# Side-chain changes in an antibody Fv against a DUF2188 domain protein

The target was a DUF2188 domain-containing protein from Solirubrobacterales: MSAREAKMGQPMYDVIFIDSQGDETPLAQHVSDRDDAAAVAKHEAAERGVGRMVLPGSSKLPNCVCVVPVVSEAA

The starting binder was an antibody Fv: VH: QVQLVQSGAEVKKPGASVKVSCKAFGYTFTGYSIHWVRQAPGQGLEWVGWITFNNGETSYAQKFQGRVTMTRDTSISTAYMELSRLRSDDTAVYYCARVDLSSEQEFQSWGQGTMVTVSS VL: DIQMTQSPSSVSASVGDRVTIACQASQYVYSFLNWYQQRPGKAPQLLIYKASNLQSGVPSRFSGSGSGTDFTLTINSLQPEDFATYYCQQGLMYPSTFGGGTKLEIK

Structure prediction before any mutation:
Amino acid sequence: MSAREAKMGQPMYDVIFIDSQGDETPLAQHVSDRDDAAAVAKHEAAERGVGRMVLPGSSKLPNCVCVVPVVSEAA
Amino acid sequence: QVQLVQSGAEVKKPGASVKVSCKAFGYTFTGYSIHWVRQAPGQGLEWVGWITFNNGETSYAQKFQGRVTMTRDTSISTAYMELSRLRSDDTAVYYCARVDLSSEQEFQSWGQGTMVTVSS
Amino acid sequence: DIQMTQSPSSVSASVGDRVTIACQASQYVYSFLNWYQQRPGKAPQLLIYKASNLQSGVPSRFSGSGSGTDFTLTINSLQPEDFATYYCQQGLMYPSTFGGGTKLEIK
Repeated sequence: MSAREAKMGQPMYDVIFIDSQGDETPLAQHVSDRDDAAAVAKHEAAERGVGRMVLPGSSKLPNCVCVVPVVSEAA
Repeated sequence: QVQLVQSGAEVKKPGASVKVSCKAFGYTFTGYSIHWVRQAPGQGLEWVGWITFNNGETSYAQKFQGRVTMTRDTSISTAYMELSRLRSDDTAVYYCARVDLSSEQEFQSWGQGTMVTVSS
Repeated sequence: DIQMTQSPSSVSASVGDRVTIACQASQYVYSFLNWYQQRPGKAPQLLIYKASNLQSGVPSRFSGSGSGTDFTLTINSLQPEDFATYYCQQGLMYPSTFGGGTKLEIK
């Protein structure tokens, strides 16, 4: 049984970039592994020169890369 | 082992609609989505959209927005794709594919395909 | 949308040969890259997920490598049943997108 099967029923994550005006750009969608989503966010923040990665539970801020849990229960 | 069985081939005229079904057999995980992917004769693969089996949430490729509707009937483990206002360039084999929600858009199981021919 | 480019579009090779197929993404997809095999008249089948992981039941002569934008599928010791078309596909963002395919013909 693969590690992917063992993760069924866990939330998925989107990674988004929020620019200085608050506009959101999706960077990754439906990432099942939280550590993979965090790695995408870290890489994207570095590439864009934004000094902040926002984890779930923090307020969204402009000029951030944010890891957002998928709200849908089916996801 | 999951098996996806699709409805039979369809021949349609331009302007008509087609509804393709995809029935799942075998052990079934409650947390999965059904994706639809089409392939025109001699061409590559083109993603159409997905539907989650549990709550019926959908997402469609922009090219099909307004012409495609995906639904499901959980009581018979069946997903549907309806494509309206058919054009000759909609002629293709339409596949359903299962993605477990723990997978990153990985099409693990595929139906056998349904040929939809749109001609005058 | 993320565009996927495969090369070559076709290749002829003999049984026992080593074949490589390239896939390039139009933007960074990390390791969210999958490979499929499609035999004539059949549905595609998943071979490799997340760039380098073999799907269950896939022979070890198949391997994948790469990350970011450049990826490779390698078939070692080509067998007659490997005659098929191969597709890469990015799984980072919707719409899910596929390469144009590489048709492998056995001499």

The site spanned a target strand and loop from Pro26 to Asp33, a helix bearing Asp36, Val40, His43 and Glu44, and residues near both ends, including Arg4, Met12 and Val71 to Glu73.

Binder residues are marked HC (heavy chain) or LC (light chain) and numbered sequentially along each chain; unmarked residues are the target's. All structures and outcomes were computed, not measured. Each mutant was compared with the reference, the best design up to that point.

## HC Ser33→Phe

HC Ser33→Phe was predicted to bind more tightly and became the reference. The CDR-H1 serine had no lasting contact, whereas phenylalanine lay against Met12 and His30, probably covering surface that serine could not reach. HC Leu101 also met Glu73, and HC Ser103 hydrogen-bonded to Arg4.

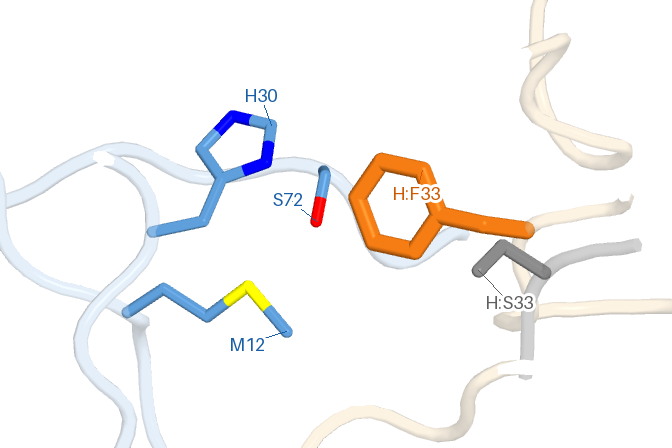
HC Ser33→Phe near Met12, His30 and Ser72, with the old side chain gray, the new one orange and target residues blue. Each close-up shows one of several predicted models, with close polar atoms joined by dashes; a bond that most other predictions lack is treated as absent in the text.

## LC Tyr94→Gln

LC Tyr94→Gln was far inferior by the score. The CDR-L3 tyrosine had rested on Gln29 and His30, hydrogen-bonding to the first through its backbone and to the second through its side chain. The mutant could not be placed reliably, suggesting that an amide was no substitute for the ring.

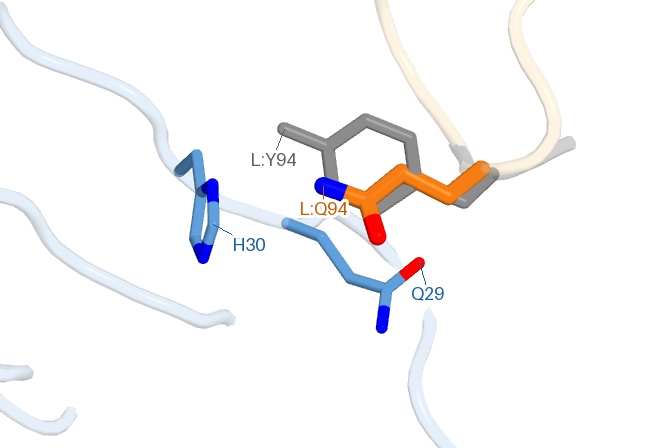
LC Tyr94→Gln beside Gln29 and His30.

## HC Asp100→Ser

HC Asp100→Ser left predicted binding about the same and was not kept. The CDR-H3 aspartate had only grazed Met12, and serine made no steady contact. The binder shifted, gaining contacts with Met8, Met12 and His30 while losing others with Arg4 and Glu73, perhaps an even trade.

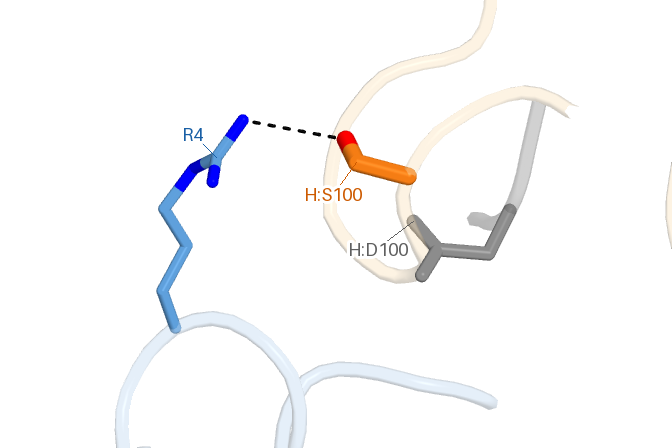
HC Asp100→Ser near Arg4, with the old binder laid onto the new pose.

## HC Asn54→Tyr

The predicted effect of HC Asn54→Tyr was strongly negative. The CDR-H2 asparagine had merely brushed Ser72 and Glu73, yet tyrosine left no convincing complex. Such light contacts did not explain the loss, though the ring may have lacked room.

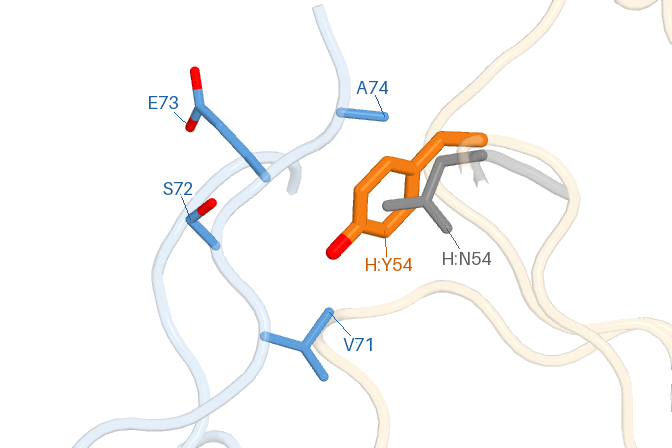
HC Asn54→Tyr beside the stretch from Val71 to Ala74.

## HC Ser102→Glu

HC Ser102→Glu was predicted to bind more weakly. The CDR-H3 serine had hydrogen-bonded to the Arg4 backbone. Glutamate instead lay along Arg4, formed a salt bridge with it and bonded to the Glu5 backbone, while the main-chain bond to Ser32 survived. HC Leu101 lost Glu73. The new contacts looked favorable, but may not have repaid the cost of partly burying a charge.

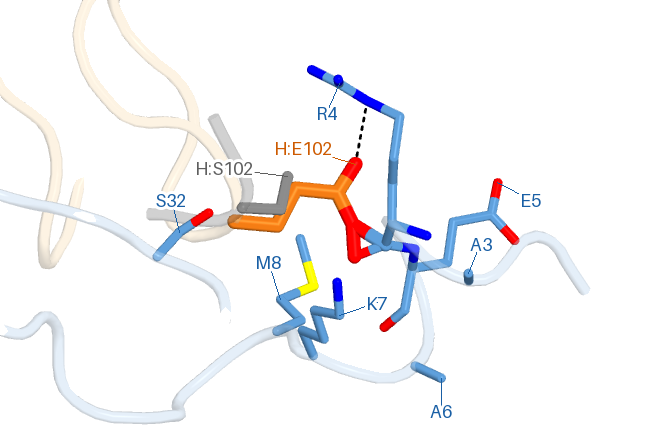
HC Ser102→Glu near Arg4, Glu5 and Ser32.

## HC Ser102→Glu and LC Tyr49→Glu

Combining HC Ser102→Glu with LC Tyr49→Glu gave a mutant far inferior by the score. Both original residues had touched Arg4, and with two glutamates the binding mode became uncertain. Crowding acids around an arginine already paired with HC Glu106 may have been unfavorable, although the LC change was not tested alone.

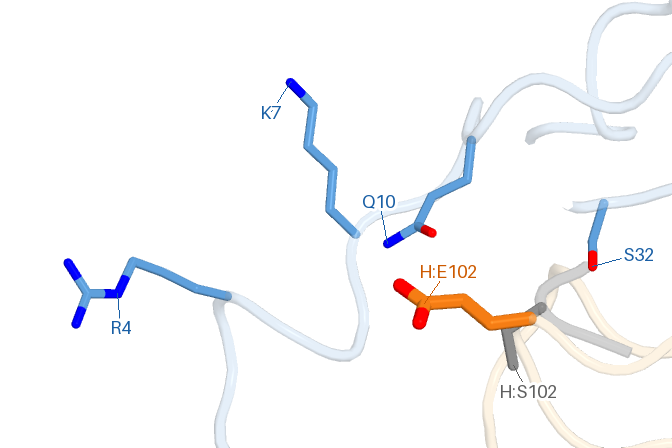
HC Ser102→Glu in the double mutant, near Arg4, Lys7, Gln10 and Ser32.

## LC Tyr94→Glu

With LC Tyr94→Glu, the Fv was predicted to bind much more weakly. No dependable structure emerged to show what replaced the tyrosine's contacts with Gln29 and His30. Charged and neutral replacements had now fared alike, pointing to loss of the phenolic ring as the likely cause.

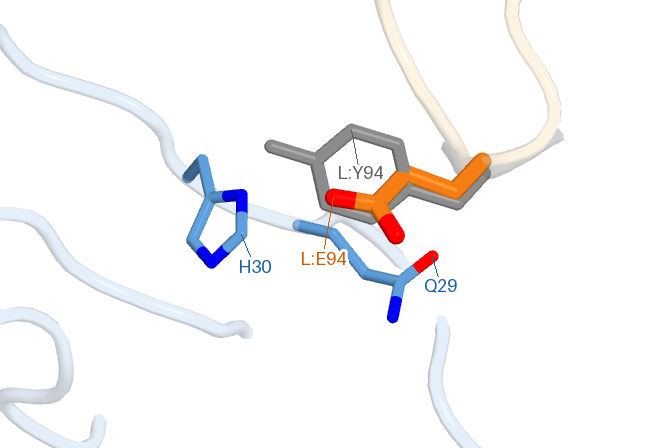
LC Tyr94→Glu beside Gln29 and His30.

## HC Gly31→Asn and HC Thr52→Leu

Together, HC Gly31→Asn and HC Thr52→Leu were superior by the score, and both entered the reference. Glycine had skimmed Glu73, and asparagine skimmed Ser72 as well. Neither threonine nor leucine held a steady contact in this comparison, while HC Leu101 lost Glu73 and HC Ser102 lost its bond to Arg4. The contacts did not explain the gain, and neither change could be credited alone.

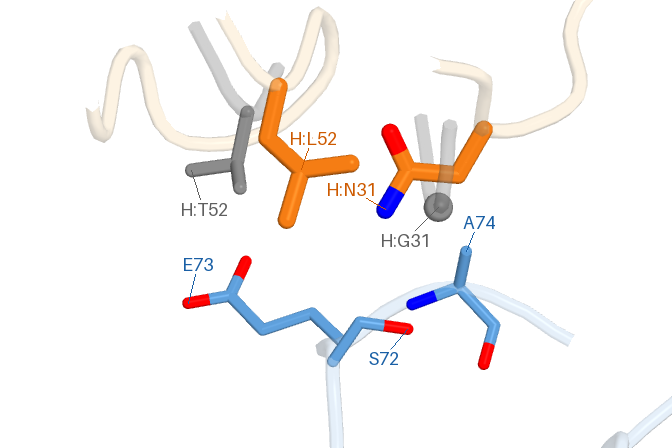
HC Gly31→Asn and HC Thr52→Leu near Ser72, Glu73 and Ala74.

## LC Tyr30→Gln

LC Tyr30→Gln had a large negative predicted effect. This CDR-L1 tyrosine had covered Val40 and His43 and hydrogen-bonded to His43 and Glu44. With glutamine the placement was unreliable, plausibly because the helix needed both a broad ring and a polar tip.

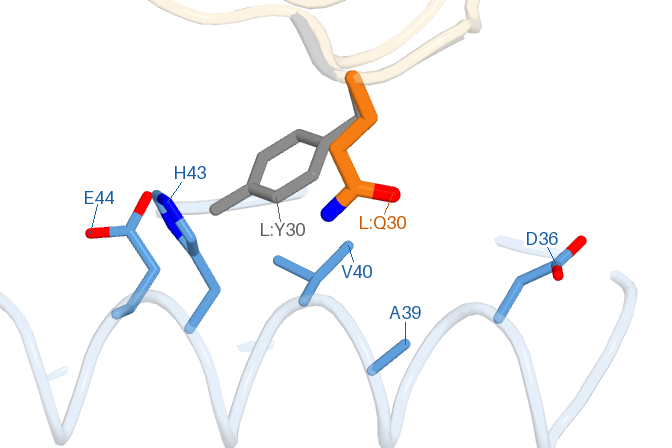
LC Tyr30→Gln near Val40, His43 and Glu44, with the mutant laid onto the earlier design's pose.

## LC Met93→Phe

Much weaker binding was predicted for LC Met93→Phe. The CDR-L3 methionine had fitted against Pro26 and Leu27, and phenylalanine yielded no trustworthy complex. A flexible chain probably followed this strand better than a rigid ring could.

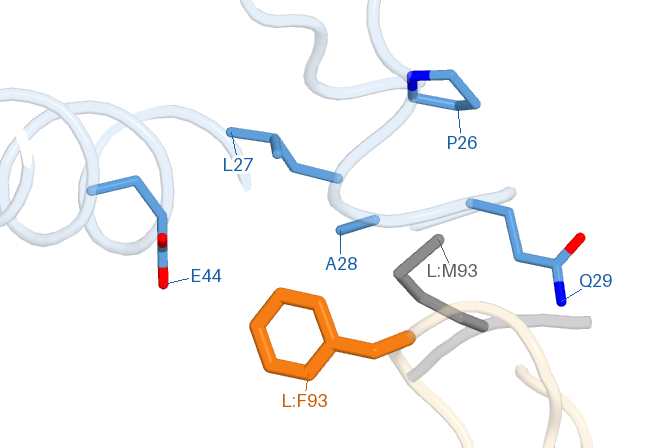
LC Met93→Phe beside Pro26 to Gln29 and Glu44.

## HC Glu104→Ser

The predicted effect of HC Glu104→Ser was positive, and this mutant became the reference. The CDR-H3 glutamate had leaned on Val31 and Ser32, but its charge sat close to Asp36. Serine gave up the packing and kept the hydrogen bonds to the Ser32 backbone and side chain. Relief of charge repulsion was the likely benefit.

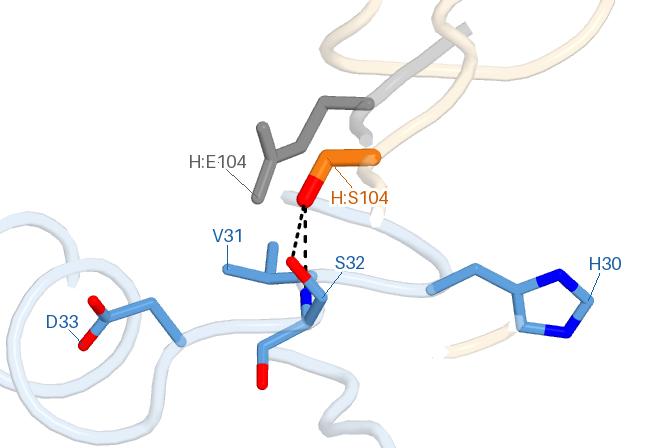
HC Glu104→Ser beside His30, Val31, Ser32 and Asp33.

## HC Phe29→Tyr and LC Phe32→Val

The mutant carrying HC Phe29→Tyr and LC Phe32→Val was inferior by the score. The HC position went from no stable contact to a glancing one with Glu73, and HC Ser104 gained a bond to the His30 backbone. Valine lost the LC phenylalanine's contacts with Val31 and Val40. That hydrophobic loss seemed the likelier cause, but the changes were not separated.

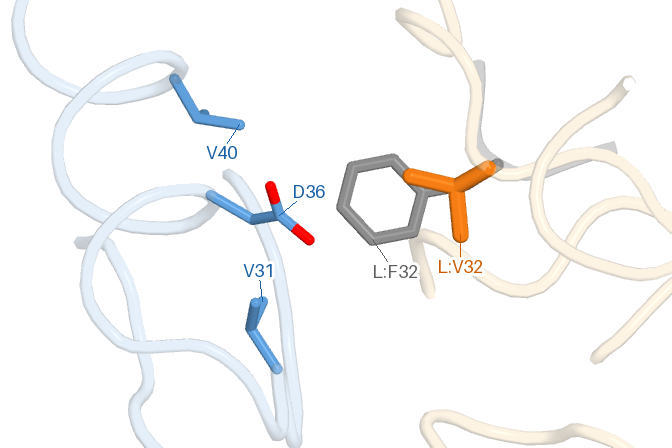
LC Phe32→Val near Val31, Asp36 and Val40.

## LC Tyr49→Phe

LC Tyr49→Phe was roughly level by the score, so the reference stood. The framework tyrosine had lain against Arg4, whereas phenylalanine made no persistent contact. Neither that contact nor the hydroxyl appeared to matter much.

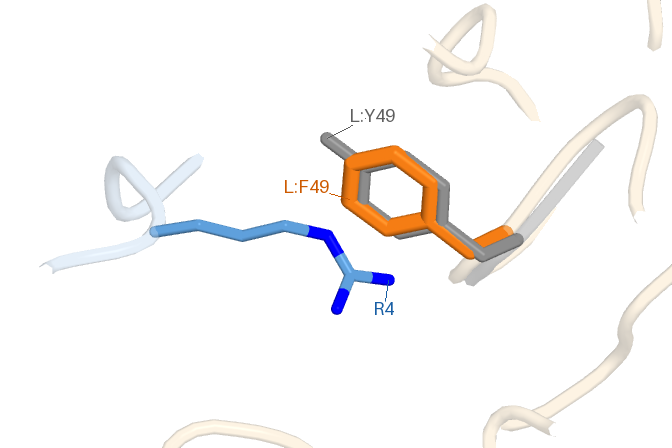
LC Tyr49→Phe beside Arg4.

## HC Phe29→Ser

The predicted effect of HC Phe29→Ser was neutral, and it was not carried forward. Neither residue engaged the target consistently. HC Asn31 gained a hydrogen bond to the Ala74 backbone without evident benefit.

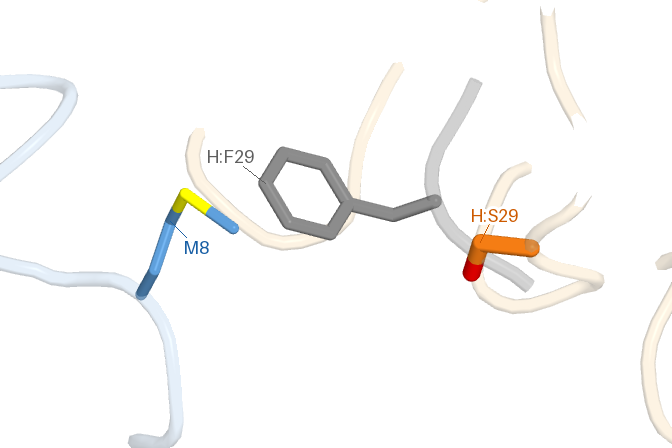
HC Phe29→Ser near Met8.

## LC Tyr28→Val

LC Tyr28→Val was predicted to bind about as tightly as the reference, which stayed. Valine lost the tyrosine's contact with His43. That contact seemed dispensable, perhaps because LC Tyr30 also covered the histidine.

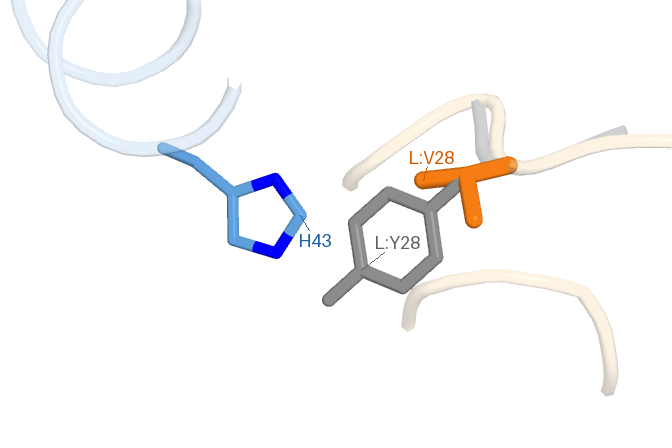
LC Tyr28→Val beside His43.

## HC Ser104→Thr

HC Ser104→Thr made little difference by the score, and serine was retained. Threonine preserved the bonds to Ser32 and added contact with Val31; LC Phe32 reached Asp36, while HC Phe33 lost Val71. Either small, uncharged hydroxyl residue apparently served.

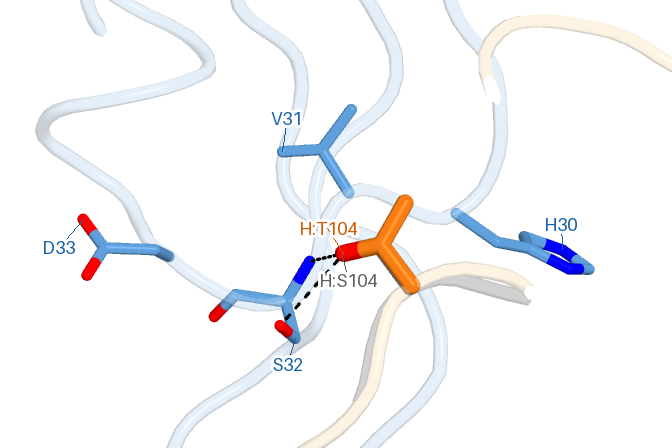
HC Ser104→Thr beside His30 to Asp33.

## HC Ser103→Gly

Predicted binding was essentially unchanged by HC Ser103→Gly, which was not adopted. Serine had lightly touched Arg4, Met12, His30 and Ser32, and glycine grazed all but His30. HC Phe29 met Glu73, and HC Asn31 bonded to the Ser72 backbone. The serine side chain seemed to contribute little.

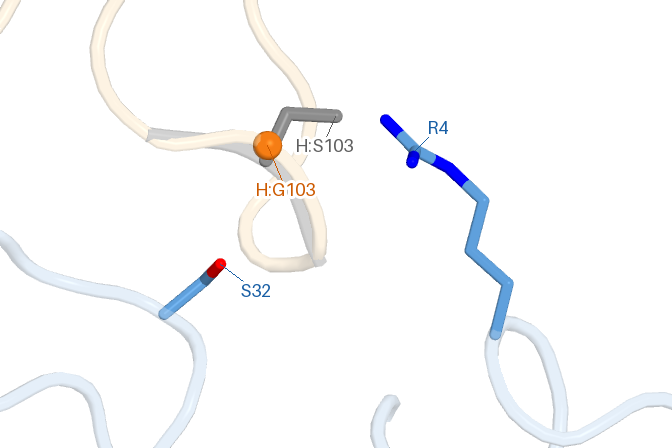
HC Ser103→Gly near Arg4 and Ser32.

## HC Phe33→Asn and HC Ser104→Glu

HC Phe33→Asn with HC Ser104→Glu was predicted to bind far more weakly. Phenylalanine had covered Met12, His30 and Val71, whereas asparagine scarcely reached His30. Glutamate kept the Ser32 bonds and added packing and a bond to the Asp33 backbone, but returned a negative charge beside Asp36. HC Leu101 also lost its packing against Val71, as did LC Tyr30 against Glu44. Earlier single changes suggested that both substitutions hurt, in unknown proportions.

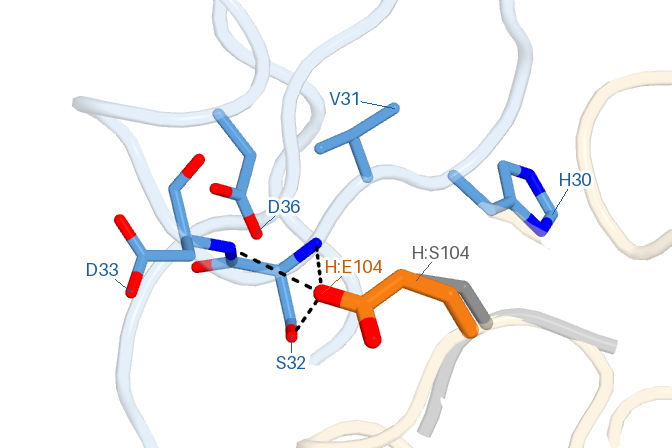
HC Ser104→Glu near His30 to Asp33 and Asp36.

## The resulting design and the target's preferences

The best design carried HC Gly31→Asn, HC Ser33→Phe, HC Thr52→Leu and HC Glu104→Ser, and was predicted to bind far more tightly than the start. In its confidently modelled complex, HC Leu52 did reach Val71, alongside HC Phe33 and HC Leu101.

Its sequence was: VH: QVQLVQSGAEVKKPGASVKVSCKAFGYTFTNYFIHWVRQAPGQGLEWVGWILFNNGETSYAQKFQGRVTMTRDTSISTAYMELSRLRSDDTAVYYCARVDLSSSQEFQSWGQGTMVTVSS VL: DIQMTQSPSSVSASVGDRVTIACQASQYVYSFLNWYQQRPGKAPQLLIYKASNLQSGVPSRFSGSGSGTDFTLTINSLQPEDFATYYCQQGLMYPSTFGGGTKLEIK

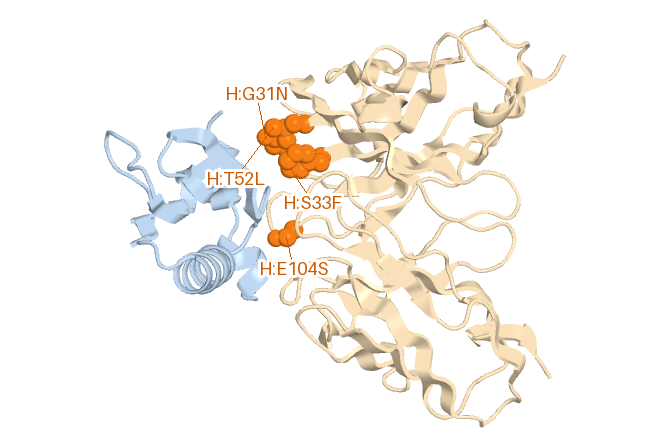
The whole final complex, with the target pale blue, the binder pale orange and side chains that differ from the start as orange spheres.

The predictions favored an interface carried by aromatic rings: HC Phe33 against Met12, His30 and Val71, LC Tyr94 on Gln29 and His30, LC Tyr30 on the helix, and probably LC Phe32 across Val31 and Val40. They also favored flexible methionine at LC 93 and a small, neutral hydroxyl residue at HC 104 to hydrogen-bond with Ser32. HC 29, HC 100, HC 103 and LC 28 tolerated smaller residues, and LC 49 tolerated phenylalanine.

They argued against replacing the central rings with polar side chains, introducing rings at HC 54 or LC 93, and placing glutamate beside Asp36. Extra acid near Arg4 was also disfavored, even when it formed a salt bridge.